A tryptophan on one of the helices of hedgehog (Erinaceus europaeus) phospholipase A2 marks the site considered here. Beside it, a second target helix presents a nonpolar strip of phenylalanine and isoleucine side chains, bordered by polar and basic residues. The binder is a 65-residue miniprotein with three helices. Every structure and outcome described below is computed, and none is measured.

Target sequence: MKVLLLAAITAFGLLGTDGAWWNLDKMIKKTTGKEAGPSYSDYGCNCGFRRKGAPVDTIDWCCAEHNCCYNRLENIGCQTRFSNYNIRFYWKTVNCANQNFCQAQVCECDKIMAFCFAINRKTYNKKYRAYNKRKCRGMSPKC

Starting binder sequence: QINSFKSTARRSLAFSIEQYKRAGDLKGYARIKRIYDRYIRSSDKSDDELMAELLDAVDELDDDD

A model of the two together, with the target as the first chain:
């Protein structure tokens, strides 16, 4: 099965999968040289759909801040999870310009999270992959 | 811009430092401290220039081993 078709099928859940996770994979691969794939899509207490709780590590904190980034955009009327924004790579940076305001801002949210993952990648622990939400305690960081 | 690369990077570095200190992980602490020091020396740069500077630091540290 082709990667694009498989990703589209697995990406269309109740809220649909996000162009953000496809673009996020590209950003992380470009900025770190490492595959990120589904390793970050269901992690800890803040990475993934409808996850909450005190972050278990710095990777999880990156996701908590990303959730806040999306929340700020949703508060001003932007679509976030279904955005089909464009990205352009230039050297070691990601360019989010030349698209409508909401698309550019969702791109910036994802860019910031990809960078956060890059600087914290040595923290990544596979025991937090597919982490049981019932083990999540406390509150997500305030935005 | 309601989201800031600089402030997000600062918070992530500070949190990482605390986690490595709590765990007693001296190698992890030293790695993040070097990235944080690069952040401090580059903190007046634009967000794009700061991002490039910090990714260079990550690459250098990964190449040391």
């Amino acid at each position: 099965m082709k990667v694009l078709l498989l990703a589209a099928i697995t990406a269309f859940g109740l809220l649909g999968t996000d162009g953000a996770w496809w673009n996020l994979d590209k950003m992380i691969k470009k900025t770190t040289g490492k595959e990120a794939g589904p390793s970050y899509s269901d992690y800890g207490c803040n990475c993934g759909f409808r996850r909450k709780g005190a972050p278990v590590d710095t990777i999880d904190w990156c996701c908590a801040e990303h959730n806040c980034c999306y929340n700020r955009l949703e508060n001003i009327g932007c679509q976030t999870r279904f955005s089909n924004y464009n990205i352009r790579f230039y050297w070691k940076t990601v360019n989010c310009a030349n698209q409508n305001f909401c698309q550019a801002q969702v791109c910036e949210c994802d860019k910031i999270m990809a960078f956060c993952f890059a600087i914290n990648r040595k923290t990544y622990n596979k025991k937090y992959r597919a982490y049981n939400k019932r083990k999540c305690r406390g509150m997500s960081p305030k935005c | 811009q309601i989201n800031s690369f600089k402030s997000t990077a600062r918070r992530s570095l500070a949190f990482s430092i605390e986690q490595y200190k709590r765990a007693g992980d001296l190698k992890g602490y030293a790695r993040i401290k070097r990235i944080y020091d690069r952040y401090i020396r580059s903190s007046d740069k634009s967000d794009d220039e700061l991002m490039a500077e910090l990714l260079d630091a990550v690459d250098e540290l990964d190449d040391d081993d």

At the outset, binder helix 1 lies across target Trp61, Ile112 and Ile119, while helix 3 covers target Phe115 and pairs acidic side chains with nearby lysines. Each mutant is built on and compared with the reference, the best design so far. Swaps always refer to binder residues.

## Asp62→Trp

Asp62, in the binder's C-terminal tail, forms a salt bridge with target Arg121. Replacing it with tryptophan is predicted to be deleterious, so the starting design remains the reference. The indole rests against target Arg121 and Lys122, but this packing apparently fails to repay the lost charge pair.

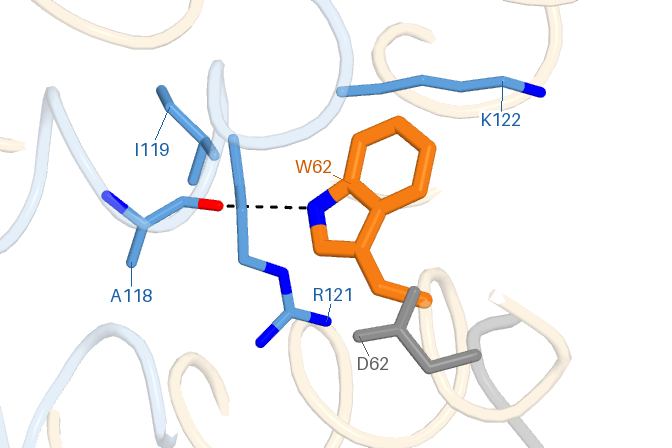
Asp62→Trp beside target Arg121 and Lys122, with the old side chain in gray, the new one in orange and target residues in blue. Here and below, any dashes link polar atoms that lie close in one sampled model; the discussion ignores those that don't recur across predictions.

## Ile2→Ala/Asn3→His/Phe5→Leu/Ala52→Thr

Ile2 and Asn3 contact target Arg72, Asn3 also meets target Cys69, and Phe5 covers target Ile112 and Phe115. Ala52 only grazes the target around Lys92. Predicted binding is far weaker, and the mutant is discarded. No reliable bound arrangement emerges. Smaller side chains at positions 2 and 5 may cost packing, but no single swap can be blamed.

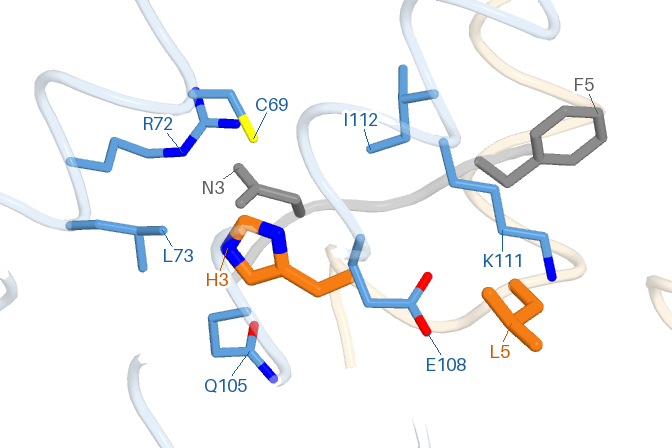
Asn3→His/Phe5→Leu, with target residues including Cys69, Arg72 and Ile112.

## Met51→Leu

Met51, in helix 3, lies against target Lys111 and Phe115. The swap is predicted to be strongly deleterious and is rejected. The binder can no longer be placed with confidence. Because leucine is also nonpolar, shape is the likely issue: flexible, unbranched methionine may fit where a branched side chain cannot.

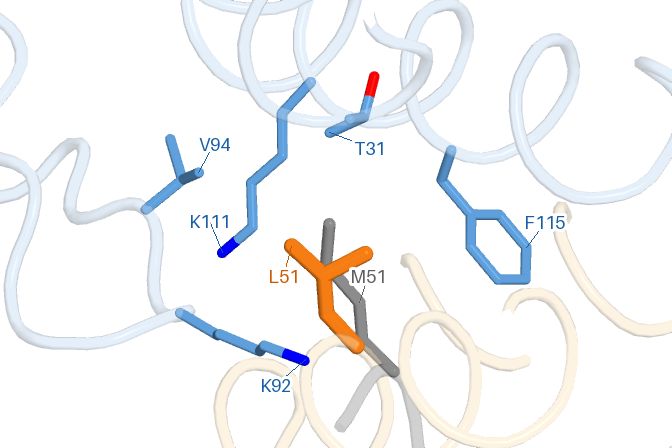
Met51→Leu near target Val94, Lys111 and Phe115.

## Phe15→Val/Met51→Tyr/Leu54→Phe/Asp56→Asn

Phe15 touches target Thr58 and Trp61, Met51 and Leu54 share target Phe115, and Asp56 pairs with target Lys92. Together the swaps give weaker predicted binding, and the reference stands. The modelled complex is too uncertain to assign contacts. Crowding of target Phe115 by the new aromatic rings is plausible, although the other swaps may contribute.

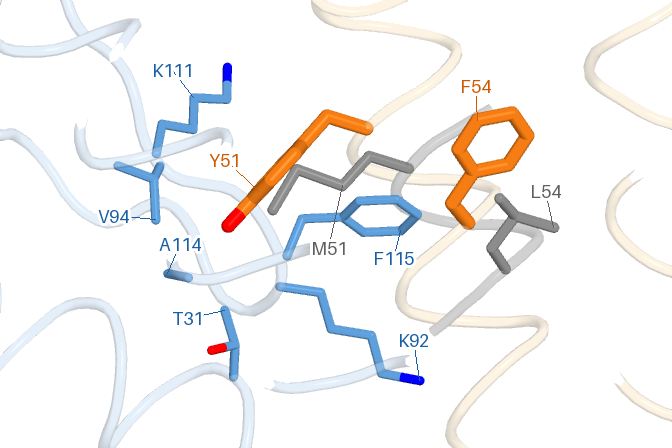
Met51→Tyr/Leu54→Phe around target Lys111, Ala114 and Phe115.

## Ile32→Gln

Ile32, in helix 2, makes only glancing contact with target Ile119. With glutamine here, predicted binding is far stronger, and this mutant becomes the reference. Gln32 hydrogen-bonds to target Asn120, while binder Leu54 and Val58 gain packing against target Ile119 and Arg121, respectively. The amide probably supplies a polar partner that isoleucine cannot, and may help seat helix 3.

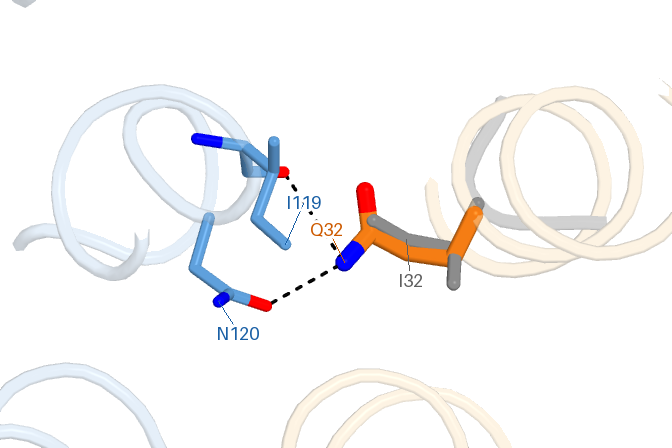
Ile32→Gln beside target Ile119 and Asn120.

## Asn3→Met

In the N-terminal loop, Asn3 touches target Cys69 and hydrogen-bonds to target Arg72 and Gln105. Methionine is predicted to be neutral and is not adopted. It lies against target Glu65, Cys69 and Ile112, and binder Ile2 gains contact with target Cys69 and Leu73. The added packing seems to balance the lost hydrogen bonds.

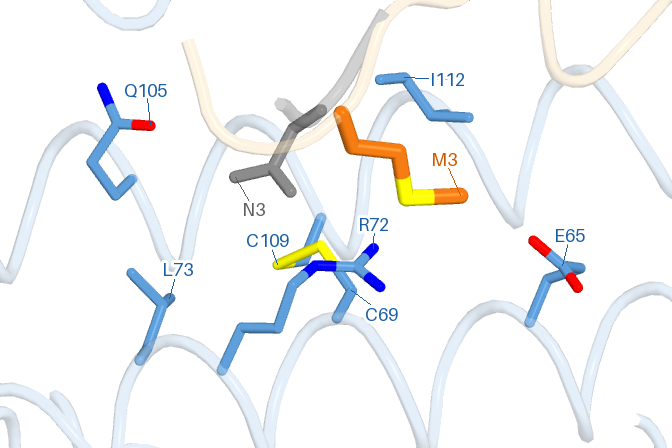
Asn3→Met among target Glu65, Cys69, Arg72, Gln105 and Ile112.

## Phe15→Leu

Phe15, in helix 1, spans target Asp57, Thr58 and Trp61. Predicted binding weakens with leucine, leaving the reference unchanged. Leu15 reaches only the tryptophan, which suggests that the ring's wider coverage is useful in this background.

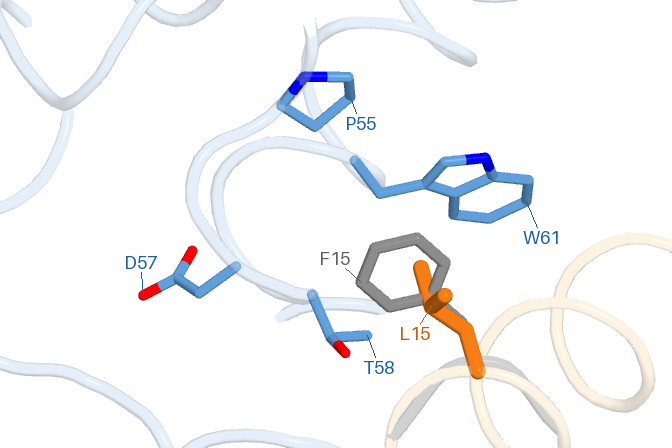
Phe15→Leu facing target Pro55, Asp57, Thr58 and Trp61.

## Tyr20→Gly

Tyr20, in helix 1, hydrogen-bonds to target Thr123. Removing its side chain is predicted to be neutral, and the reference is kept. Gly20 has no stable contact, and binder Ser16 loses its bond to target Asn120, but Gln32 now bonds to target Thr123. This and other rearrangements may compensate for the tyrosine.

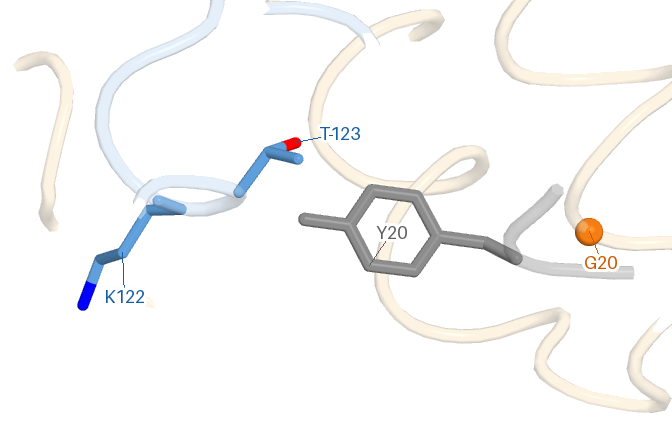
Tyr20→Gly next to target Lys122 and Thr123.

## Ser12→Met

Ser12, midway along helix 1, sits against target Trp61 and hydrogen-bonds to target Asn120. The swap is predicted to be deleterious and is dropped. Methionine touches target Trp61, Cys116 and Ile119, yet binder positions 12 and 16 both lose their bonds to Asn120. A small polar residue appears to suit this spot better than extra nonpolar bulk.

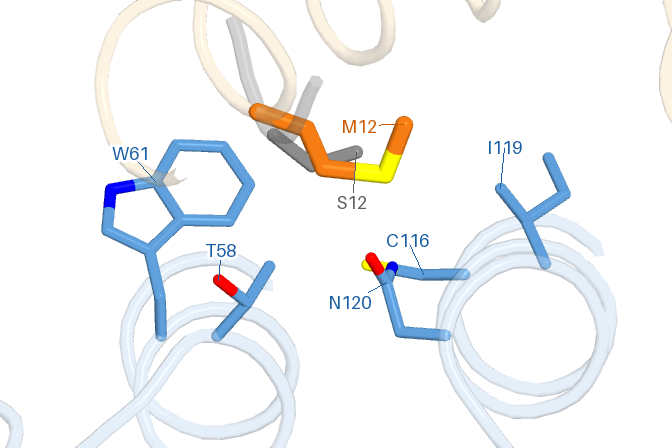
Ser12→Met amid target Trp61, Cys116, Ile119 and Asn120.

## Tyr20→Phe

This swap removes the hydroxyl from Tyr20, the hydrogen-bond partner of target Thr123. It is predicted to be beneficial and joins Gln32 in the reference. Phe20 packs against target Lys122 and Thr123, while binder Ser16 gains a backbone hydrogen bond to target Thr58 and Gln19 reaches Thr123. Since glycine is neutral here, the tyrosine's bond seems dispensable, and the ring probably settles better without the hydroxyl.

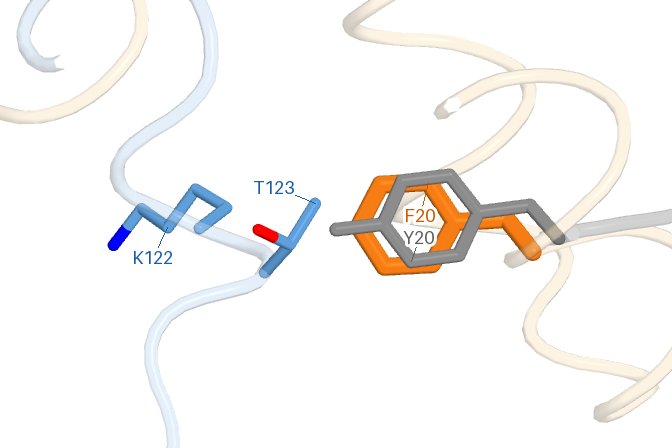
Tyr20→Phe next to target Lys122 and Thr123.

## Lys21→Ala

Lys21, in helix 1, has no persistent contact with the target. Predicted binding is essentially unchanged with alanine, and lysine stays. Ala21 is equally uninvolved, as expected of a position outside the interface.

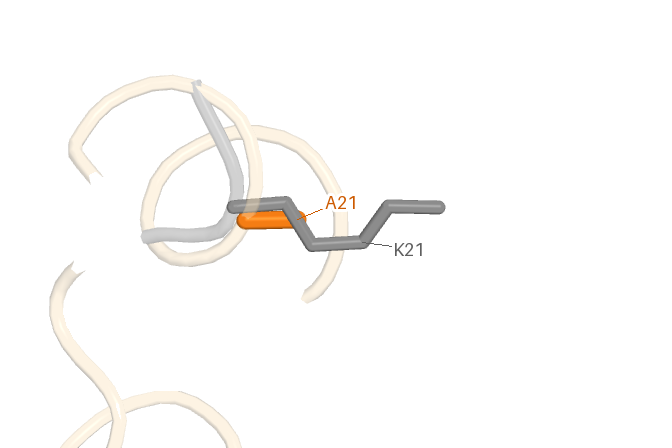
Lys21→Ala, with no target residue near enough to be drawn.

## Asn3→Met/Ser4→Thr/Phe15→Leu/Ile35→Val

In the current reference, Asn3 only brushes target Arg72 and Ile112, Ser4 grazes Ile112, and Ile35 scarcely reaches target Ile119. Phe15 still spans target Asp57, Thr58 and Trp61. Predicted binding is stronger, and all four swaps are carried forward.

Met3 nestles against target Glu65, His66, Cys69 and Ile112. Thr4 remains marginal, Leu15 touches only Trp61, and Val35 has no stable contact. Binder Gln1, Thr8 and Asp48 gain contacts with target Arg72, Cys116 and Thr93, respectively. Methionine may help now that Asn3 has no hydrogen bonds to give up, but credit cannot be assigned. Taken singly on an earlier reference, Met3 is predicted to be neutral and Leu15 deleterious, so context probably matters.

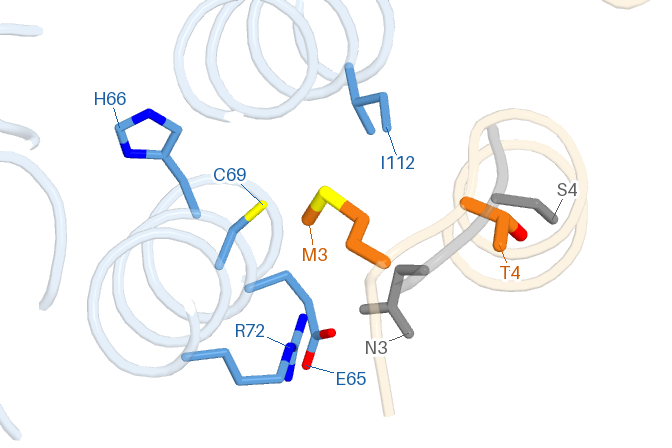
Asn3→Met/Ser4→Thr near target Glu65, His66, Cys69, Arg72 and Ile112.

## Asp56→Glu

Asp56, in helix 3, forms a salt bridge with target Lys92. Lengthening it is predicted to be neutral, and aspartate is retained. Glu56 hardly reaches the lysine, implying that this bridge contributes little.

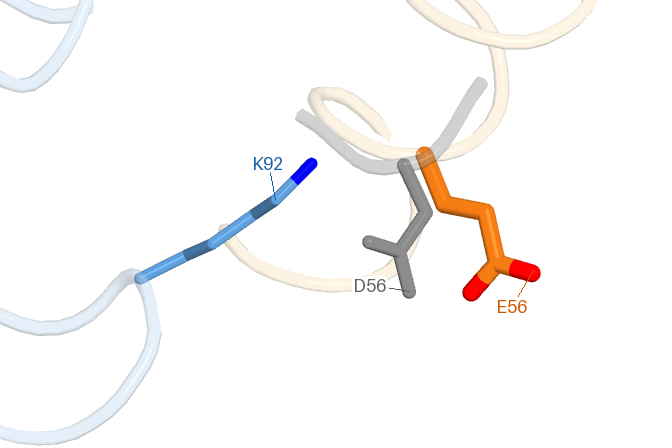
Asp56→Glu opposite target Lys92.

## Arg11→Tyr

Arg11, in helix 1, lies on target Trp61 and pairs with target Glu65. Tyrosine leaves predicted binding about the same and is not kept. It preserves the tryptophan contact without the salt bridge, while binder Met3 trades target Cys69 and Ile112 for Trp61. Covering the indole may matter more here than charge.

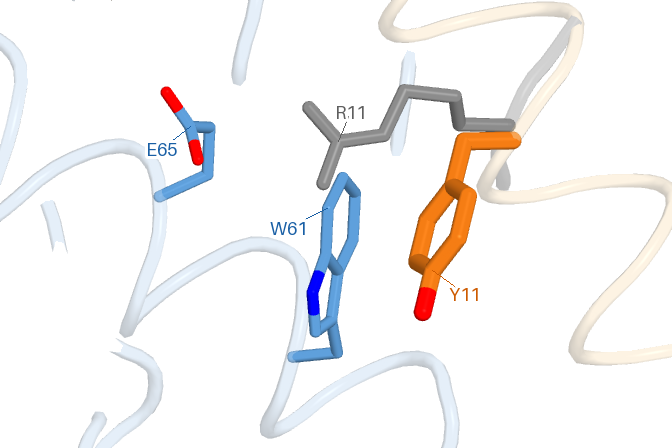
Arg11→Tyr beside target Trp61 and Glu65.

## Thr8→Phe

Thr8, in helix 1, touches target Trp61, Ile112 and Cys116. The larger residue is predicted to be neutral, so the reference holds. Phe8 keeps these partners and adds target Glu65, but binder Met3 loses target Cys69 and Ile112, and Gln1 loses its bond to target Arg72. The local gain seems to come at the N-terminal loop's expense.

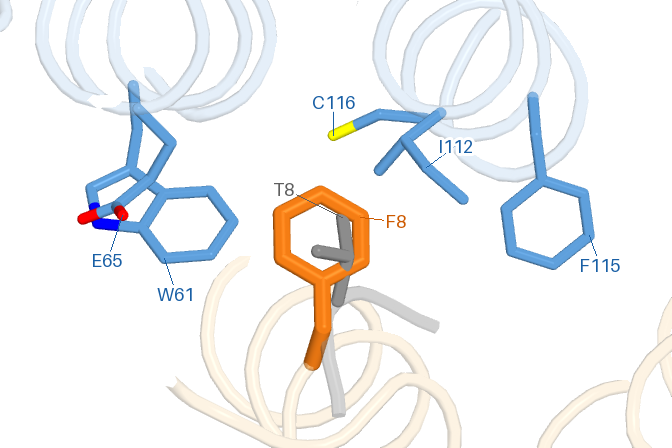
Thr8→Phe among target Trp61, Glu65, Ile112 and Cys116.

## Thr4→Tyr/Gln19→Asn/Leu55→Gln/Val58→Gln

Thr4 grazes target Ile112, and Gln19 hydrogen-bonds to target Thr58 while touching Asp57 and Thr123. In helix 3, Leu55 rests on target Lys92 and Phe115, and Val58 on target Ile119. The combination is predicted to be strongly deleterious and is rejected.

Tyr4 stays peripheral, and the shorter Asn19 loses the bonds to Thr58. Gln55 keeps only Phe115, whereas Gln58 touches target Ile119 and Arg121 and bonds to the Ile119 backbone. Lost reach at position 19 and polar groups on the nonpolar strip are both plausible causes, which this mutant cannot separate.

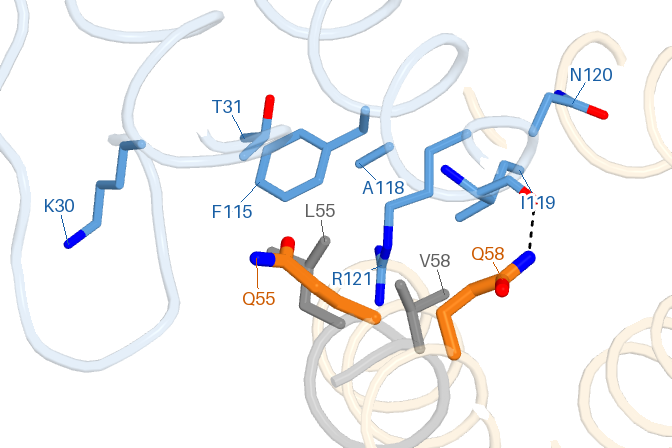
Leu55→Gln/Val58→Gln along target Phe115, Ala118, Ile119 and Arg121.

## Glu18→Ala/Arg31→His/Asp56→Glu/Asp64→Asn

Glu18 and Asp64 have no lasting target contacts, and Asp56 pairs with target Lys92. Arg31, in helix 2, bonds to the backbone of target Ile119 and touches Lys122, close to the like charge of target Arg121. The set is predicted to be neutral and is not adopted. His31 keeps only Lys122, Glu56 loses the bridge, and Ala18 and Asn64 remain uninvolved. Reduced repulsion may offset the lost bonds.

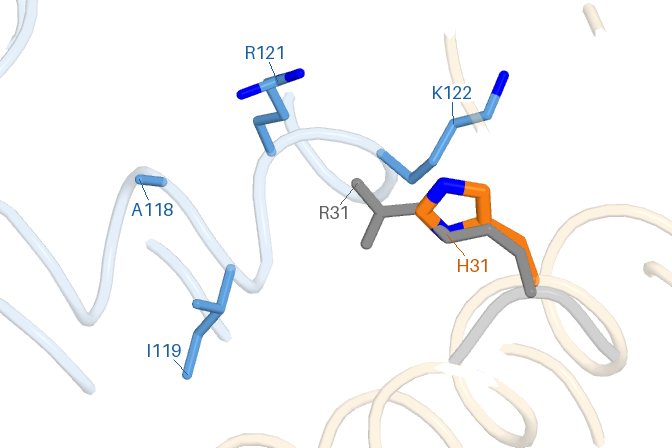
Arg31→His near target Ile119, Arg121 and Lys122.

## Gln19→Gly/Asp48→Gly/Asp56→Thr/Val58→Pro

Gln19 bonds to target Thr58, Asp48 and Asp56 pair with target Lys111 and Lys92, respectively, and Val58 covers target Ile119. Predicted binding is far weaker, and the reference is unchanged. No trustworthy placement of the binder is obtained. Beyond removing side-chain contacts, glycine and proline may destabilize helices 1 and 3, although individual effects are unresolved.

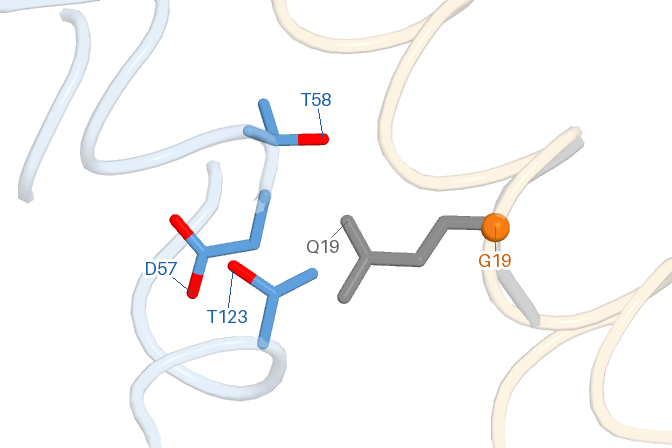
Gln19→Gly, laid onto the reference's pose, beside target Asp57, Thr58 and Thr123.

## The resulting design and the demands of the site

The best design overall carries Asn3→Met/Ser4→Thr/Phe15→Leu/Tyr20→Phe/Ile32→Gln/Ile35→Val. Its interface is confidently modelled, and its predicted binding is far stronger than that of the start.

Final binder sequence: QIMTFKSTARRSLALSIEQFKRAGDLKGYARQKRVYDRYIRSSDKSDDELMAELLDAVDELDDDD

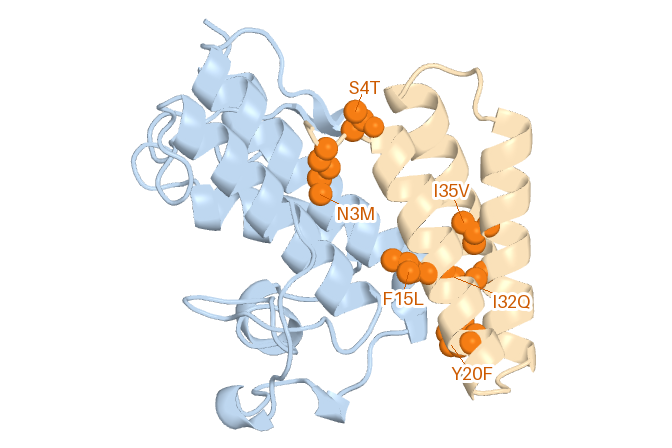
The final complex, with the target in pale blue, the binder in pale orange and side chains that differ from the start as orange spheres.

The predictions favor a nonpolar core with well-placed polar partners at its edge. Binder Phe5, Met51, Leu54 and Leu55 surround target Phe115, Leu13 and Val58 cover target Ile119, and binder positions 8, 11, 12 and 15 enclose target Trp61. Glutamine at 32 gives the clearest predicted gain, joining Ser12 and Ser16 in bonding to target Asn120. Phenylalanine is preferred at 20, and aspartate over tryptophan at 62, opposite target Arg121. Methionine at 3 and glutamine at 19 have support only from combined swaps, while positions 8, 11, 21 and 56 tolerate the single swaps tried.

The predictions disfavor branched leucine at 51, a bulky nonpolar residue at 12, and shrinking Phe15 on its own. With less certainty, they also argue against polar residues at 55 and 58, and against glycine or proline at helical positions 19, 48 and 58.